Nanobody design against a Thermanaerovibrio phosphohydrolase

The target was a metal-dependent phosphohydrolase from Thermanaerovibrio acidaminovorans. The site was a largely helical surface, with a hydrophobic patch bordered by loops and charged side chains.

Target sequence: MNLQTSTPELDQSPWGAWRQSDPFRRYPVMWLLDGNTRLHSIRVMGIAVRIGRAAGLEGPRLETLSTAALLHDVGKVKVPEGVLLKGGVLNDHEKAMIQRHPVHSAEILSSEGFDPEVVEAVRHHHERFDGRGYPDGLSGNRIPLLSRIIALADSFDAMTSHRPYRRAMGVSQALGEIWHHRGDQFDPMLAELFVALFDERPLEGIPCDPHVPHRDLMHSVRVHREAC

Starting nanobody: QVQLQESGGGLVQPGGSLRLSCAASGSGGPIAIMGWYRQDPGKGRELVALILRNGNINYAGSVKGRFTISRDNAKNTVYLEMSSLKPEDTAVYYCNAAKLSPSNDLERFWGQGTQVTVSS

This is the structural model for those sequences.
């Protein structure tokens, strides 16, 4: 855990309090993931909930989306660290190993007794609207709605976050990519909704990439727009 | 079932103005997205403008600054104010709406289209 850097202070931080009273208390497997993956998961949850609310989801349906989005990457605990954290181009074998994580997420959550709708949402969060995604090659509306929402949120966070060998895109550039891929990678209606929803204030209230040094970095949402 | 009724099309001189409106009926609940697409003969439909229930808007670059979209959520009606019209704006304009279905899918609905012709 990145939090080892300041374990006592983590317990007193807004993140520590949120963790104690929030789904992370119920999901200790999340603490096996590295701190960047956990923070990514929180950002994806925040983005996904905004999309879902704008699309008309309310009450228990938003809670299901929130849970699925938070837990979508839990299967990465089964990807070897050398592959998951590799800074260069992945070979076909390494890509295949990472591409199993939606299946691993679904298996972990199913074995823990999560609602089937959560399990299906995480299993299919890398399907593409055109059917060229994974693991099952579902297309169009055969992909669960919650998976289609998470796919947008996940891709946006990936594009706007720094990677070891790739600088983050600006928000306008990332929105342009989503617009360009509406109907192939992304549900065209959700992509249209997303671009309109995030055009003016896209990252307000959503956590940015953590400070890597050692701090209480996974606390309740504090957005460092400039550091993103 | 959502039904969309457009009005306001017609023939206008270059530089002129038109106001399109589109009323949705039969929704039974909030409509997430409303907007306008247009279609030239032999081509696919292209986005003109869309507006979310919360008021956020996206315009196609070719109309930005000349067209204004708005909506009245209480009446489930969307409007397109078109000004500084050019012959290139000649097209059939289709009202579009998207809402969450009871089966938890986002569904898209289209109007019948209204012709806009810009010609001297």
């Amino acid at each position: 855990m990145n939090l080892q850097t300041s374990t006592p202070e983590l317990d007193q931080s807004p993140w520590g309090a949120w963790r104690q009273s929030d789904p992370f208390r119920r999901y200790p497997v999340m603490w096996l993931l590295d701190g960047n993956t956990r923070l990514h998961s929180i950002r994806v949850m925040g983005i996904a909930v905004r999309i879902g609310r704008a699309a008309g989801l309310e009450g228990p349906r938003l809670e299901t989306l929130s849970t699925a989005a938070l837990l979508h990457d839990v299967g990465k605990v089964k990807v070897p660290e050398g592959v998951l954290l590799k800074g260069g181009v992945l070979n076909d074998h390494e890509k295949a190993m990472i591409q199993r994580h939606p299946v691993h997420s679904a298996e972990i959550l199913s074995s823990e007794g999560f609602d089937p709708e959560v399990v299906e949402a995480v299993r299919h969060h890398h399907e593409r609207f055109d059917g060229r995604g994974y693991p099952d090659g579902l297309s169009g509306n055969r992909i669960p709605l919650l998976s289609r929402i998470i796919a947008l949120a996940d891709s946006f966070d990936a594009m706007t976050s720094h990677r070891p060998y790739r600088r983050a895109m600006g928000v306008s550039q990332a929105l342009g990519e989503i617009w360009h891929h509406r109907g192939d990678q992304f549900d065209p209606m959700l992509a249209e909704l997303f671009v309109a929803l995030f055009d003016e204030r896209p990252l307000e209230g959503i956590p940015c990439d953590p400070h890597v040094p050692h701090r209480d970095l996974m606390h309740s949402v504090r957005v460092h727009r400039e550091a993103c | 079932q959502v039904q969309l009724q457009e009005s306001g099309g017609g023939l206008v001189q270059p530089g002129g103005s038109l106001r399109l409106s589109c009323a949705a009926s039969g929704s039974g609940g909030p409509i997430a997205i409303m907007g306008w697409y247009r279609q030239d003969p032999g081509k696919g439909r292209e986005l003109v403008a869309l507006i979310l229930r919360n008021g956020n808007i996206n315009y196609a670059g070719s109309v930005k600054g000349r067209f204004t979209i708005s909506r009245d959520n209480a009446k489930n009606t969307v409007y397109l104010e078109m000004s500084s019209l050019k012959p290139e704006d000649t097209a059939v304009y289709y009202c579009n709406a998207a809402k969450l279905s009871p089966s938890n899918d986002l569904e898209r609905f289209w109007g019948q289209g209204t012709q806009v012709t810009v010609s001297s």

Residues are numbered sequentially along each chain rather than by an antibody scheme. All structures and binding outcomes were computed, not measured.

In the starting model, the binder's CDR1 touched target Ala55 and Leu193, while CDR2 covered the stretch from Glu192 to Leu197. CDR3 reached from the target's Gly56 loop to Met189 and made salt bridges with Arg148 and Glu192. From the framework, Tyr37 hydrogen-bonded to target Glu192 and Leu47 lay against Trp179.

Round 1. P30K+N56S+N104G was predicted to be advantageous and became the parent sequence. In CDR1, Pro30 had made no steady contact, whereas Lys30 formed a salt bridge with target Glu58. In CDR2, Ser56 gave up the asparagine's hydrogen bonds to the backbone of target Ala196 and Leu197. In CDR3, Gly104 lost the packing against target Arg61 but hydrogen-bonded to it through the backbone. The new charge pair may have outweighed these losses, though no change was tested alone.

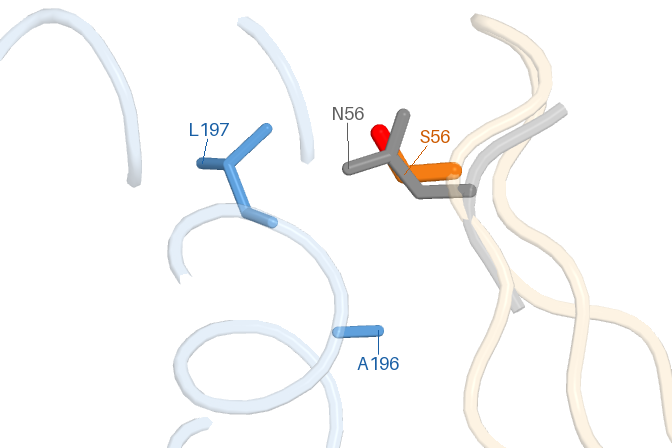
N56S beside target Ala196 and Leu197, with the old side chain gray, the new one orange and target residues blue. Each close-up shows one of several predicted models, with close polar atoms joined by dashes; a bond that most other predictions lack is treated as absent in the text.

Round 2. L50G+N54S+L100F was predicted to be severely damaging. In the parent sequence, binder Leu50 rested on target Glu192, Asn54 grazed Leu197, and Leu100 lay against Gly56 and Leu57. The variant could not be placed reliably, so its contacts were unknown. Removing a CDR2 side chain while enlarging one in CDR3 may have disturbed both sides of the interface.

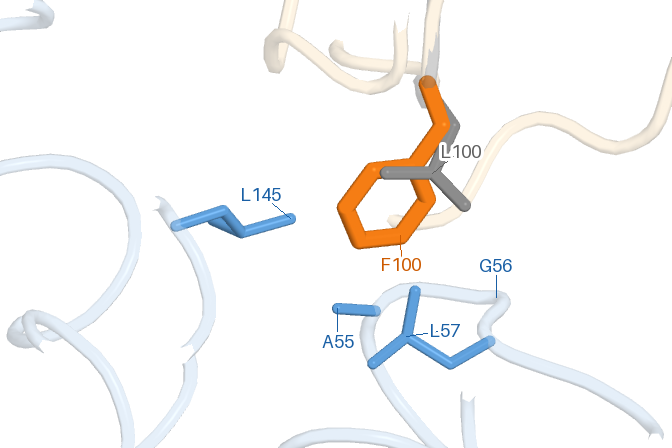
L100F, overlaid on the earlier design's pose, with target Ala55, Gly56, Leu57 and Leu145.

Round 3. The CDR3 change L106F was predicted to be tolerated, leaving binding about the same. The phenylalanine kept the leucine's contacts with target Met189 and Leu190 and added Ala55 and Leu193, while binder Gly104 lost its hydrogen bond to Arg61. Wider hydrophobic contact brought no net gain, and the parent sequence kept Leu106.

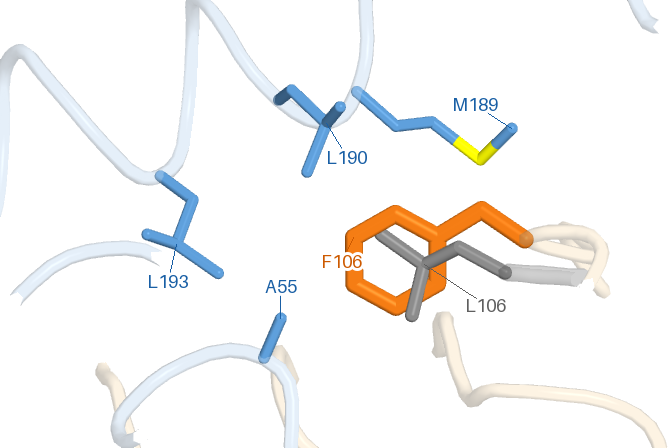
L106F among target Ala55, Met189, Leu190 and Leu193.

Round 4. For N58V+E107S+R108K, the predicted effect was severely damaging. Binder Val58 extended the asparagine's contact with target Ala196 to Trp179 and Val195. In CDR3, position 107 still only brushed target Met189, and Lys108, like the arginine, lay against Met189 and paired with Glu192. These contacts did not explain the loss.

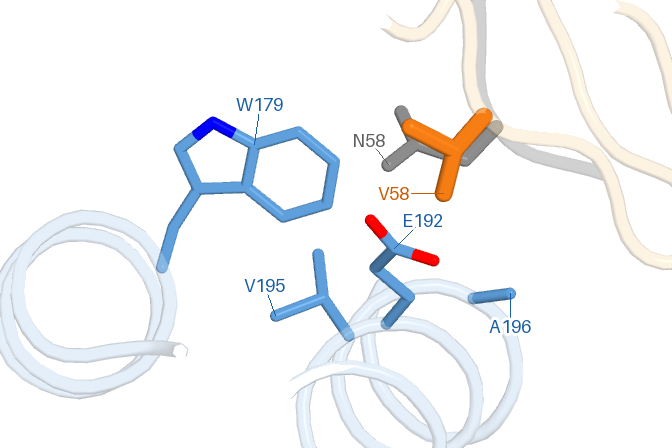
N58V with target Trp179, Glu192, Val195 and Ala196.

Round 5. R108V on its own was predicted to be damaging. The valine still touched target Met189 but could not pair with Glu192, and binder Asp105 also lost its salt bridge to Arg148. New packing by binder Ile33 on Met189 and Tyr37 on Glu192 did not compensate, suggesting that the charge pairs helped anchor CDR3.

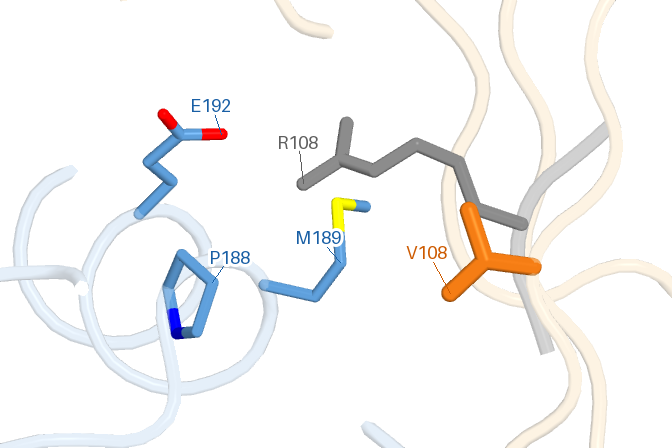
R108V beside target Pro188, Met189 and Glu192.

Round 6. L100Y, in CDR3, was predicted to be severely damaging. The leucine had fitted against target Gly56 and Leu57, whereas the tyrosine lay on Ala55 and Leu145, and binder Gly104 lost its bond to Arg61. The larger ring probably could not occupy the leucine's place against the target loop.

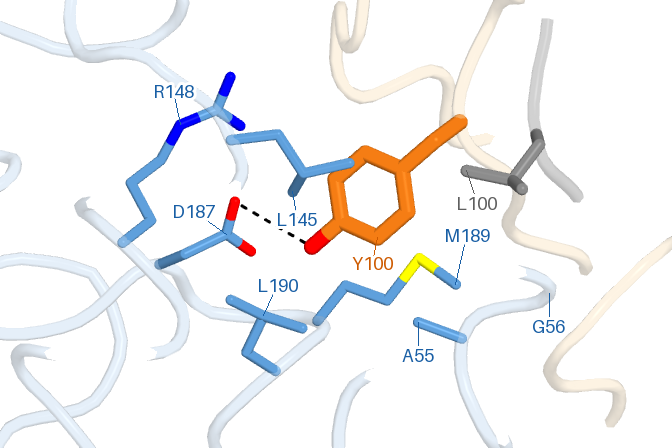
L100Y with target residues including Ala55, Gly56, Leu145 and Arg148.

Round 7. L52H+S56R+I57K, all in CDR2, came out as severely damaging in the prediction. Binder Leu52 had sat among target Leu193, Ala196 and Leu197, with Ser56 and Ile57 at the fringe of that patch. No dependable binding geometry emerged for the variant. A polar histidine and two positive charges plausibly suited this hydrophobic surface poorly, but their effects could not be separated.

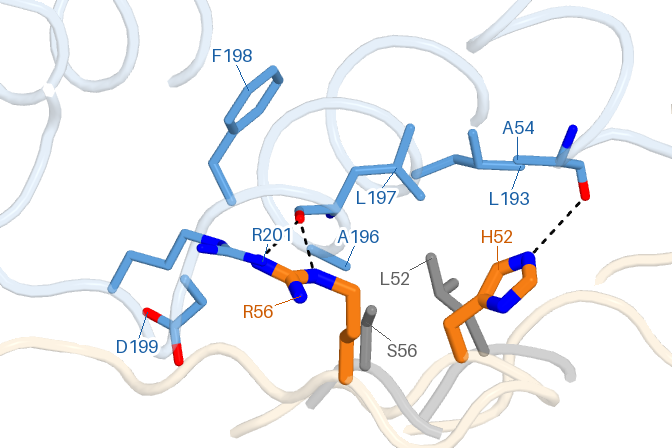
L52H+S56R with target residues including Leu193, Ala196 and Leu197.

Round 8. L50Y+S56N+N58F was predicted to be damaging. Binder Tyr50 kept the contact with target Glu192, hydrogen-bonded to its backbone and reached Trp179 and Ala196. Asn56 recovered its original hydrogen bonds, and Phe58 exchanged target Ala196 for Trp179 and Val195. Binder Gly104 lost its bond to Arg61, though that had also happened without net cost in round 3. The richer CDR2 contacts gave no clear reason for the decline.

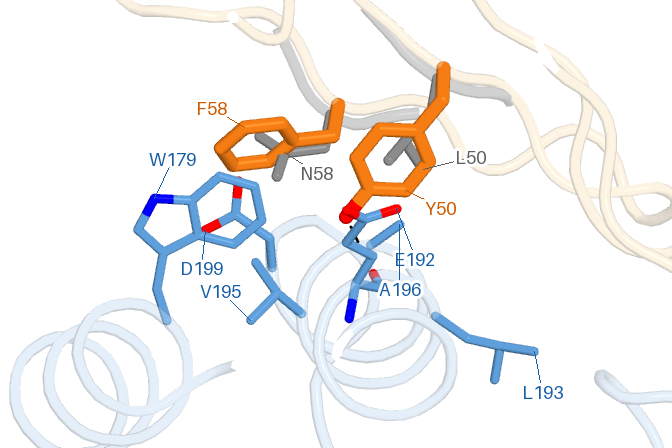
L50Y+N58F with target residues including Trp179, Glu192, Val195 and Ala196.

Round 9. Tested alone, L100F was predicted to be severely damaging. The ring retained target Gly56 and Leu57 and added Ala55 and Leu145. Nearby, binder Ala98 gained contact with Met189, but Leu106 came away from Leu190. Together with the tyrosine result, this suggested that aromatic bulk at position 100 upset the seating of CDR3. It could also have accounted for much of the loss in round 2.

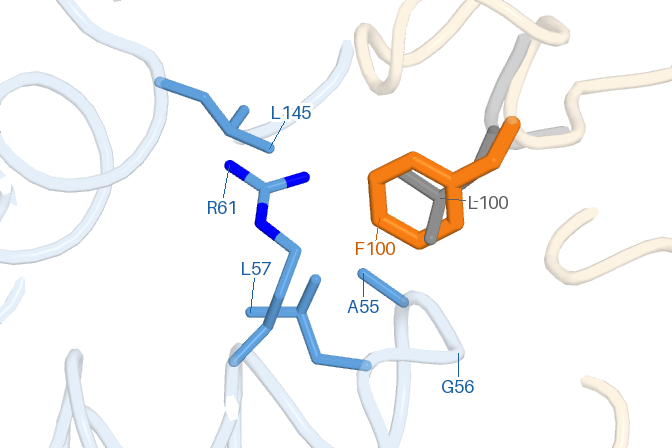
L100F beside target Ala55, Gly56, Leu57, Arg61 and Leu145.

Round 10. A32V+I33L+N58R was predicted to be advantageous and was carried forward as the parent sequence. In CDR1, Val32 and Leu33 kept their predecessors' target partners, Ala55 and Leu193. In CDR2, Arg58 added target Val195 to the existing Ala196 contact, packing without forming a salt bridge. A closer nonpolar fit was a plausible cause, although no single change could be credited.

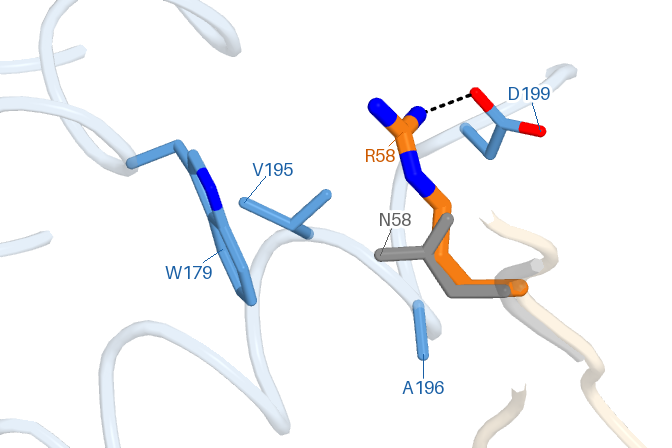
N58R with target Trp179, Val195, Ala196 and Asp199.

Round 11. In the new parent sequence, L106F was predicted to be damaging. Binder Leu106 now reached target Ala55 as well as Met189 and Leu190, and the phenylalanine kept only the latter two. Binder Leu100 traded Leu57 for Leu145, Asp105 picked up Asn141, and Gly104 lost its bond to Arg61. The ring tolerated in round 3 apparently had less to offer here and displaced its neighbours.

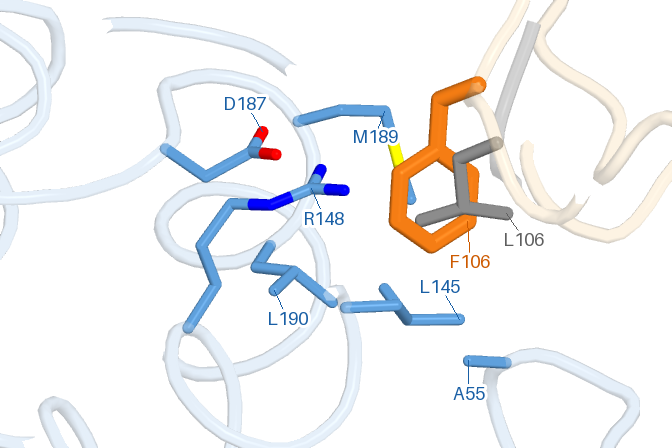
L106F with target residues including Ala55, Leu145, Met189 and Leu190.

Round 12. V32G+R58N+G104N had a severely damaging predicted effect. Binder Gly32 lost the contact with target Ala55 and only skimmed Ala54, while neighbouring Leu33 came off Leu193. Asn58 kept target Ala196 but lost Val195, and Asn104 again packed and hydrogen-bonded against Arg61. Both asparagines had been present at the start, so loosened CDR1 packing was a reasonable suspect, though the reversions may have contributed.

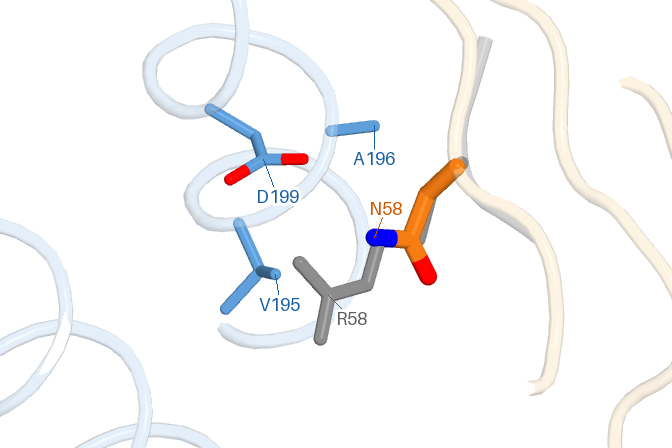
R58N beside target Val195, Ala196 and Asp199.

Round 13. The single CDR3 change A98I was predicted to be advantageous and entered the parent sequence. The alanine had scarcely reached target Met189, whereas the isoleucine packed against it. Binder Leu100 also regained contact with Gly56, and Leu106 reached Leu145. The larger branched side chain probably filled spare room beside the methionine and helped settle the loop.

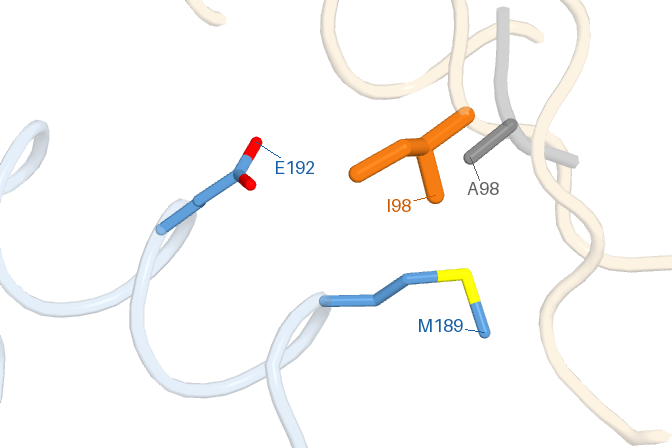
A98I with target Met189 and Glu192.

Round 14. L33G+L100I+E107P was predicted to be severely damaging. Binder Leu33 had lain against target Glu192 and Leu193, Leu100 against Gly56 and Leu57, and Glu107 just within reach of Met189. The variant's position on the target was too uncertain to assign contacts. Glycine removed a packing side chain, while isoleucine's branching and proline's rigidity may have reshaped CDR3.

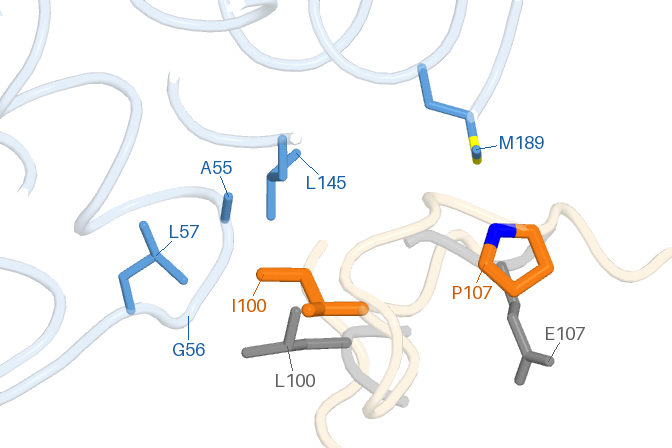
L100I+E107P, overlaid on the earlier design's pose, with target Ala55, Gly56, Leu57, Leu145 and Met189.

The best design came from round 13 and carried P30K+A32V+I33L+N56S+N58R+A98I+N104G. Its interface was modelled with confidence, and its predicted binding was far better than that of the starting nanobody.

Final sequence: QVQLQESGGGLVQPGGSLRLSCAASGSGGKIVLMGWYRQDPGKGRELVALILRNGSIRYAGSVKGRFTISRDNAKNTVYLEMSSLKPEDTAVYYCNAIKLSPSGDLERFWGQGTQVTVSS

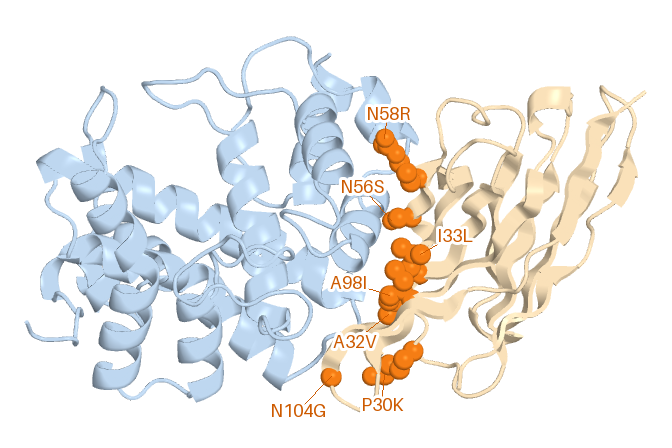
The final complex, with the target pale blue, the binder pale orange and side chains that differ from the start as orange spheres.

Overall, the predictions favored aliphatic side chains over the target's hydrophobic patch: binder Val32 on Ala55, Leu33 and Leu52 around Leu193, Leu50 on Glu192 and Ala196, Leu47 on Trp179, Ile98 and Leu106 on Met189, and Leu100 against Gly56 and Leu57. Binder Arg58 added packing on Ala196 and, in the final model, Leu203. Around this core they favored complementary polar groups, with binder Lys30 paired to Glu58, Asp105 to Arg148, and both Arg108 and Tyr37 engaging Glu192. They disfavored aromatic rings at binder position 100 and the replacement of Arg108 by valine, while phenylalanine at 106 was neutral at best. Combinations that put glycine at 32, 33 or 50, or histidine at 52, also fared badly. Added bulk was favored where there seemed to be room, as at position 98, but extra contacts alone did not ensure better predicted binding.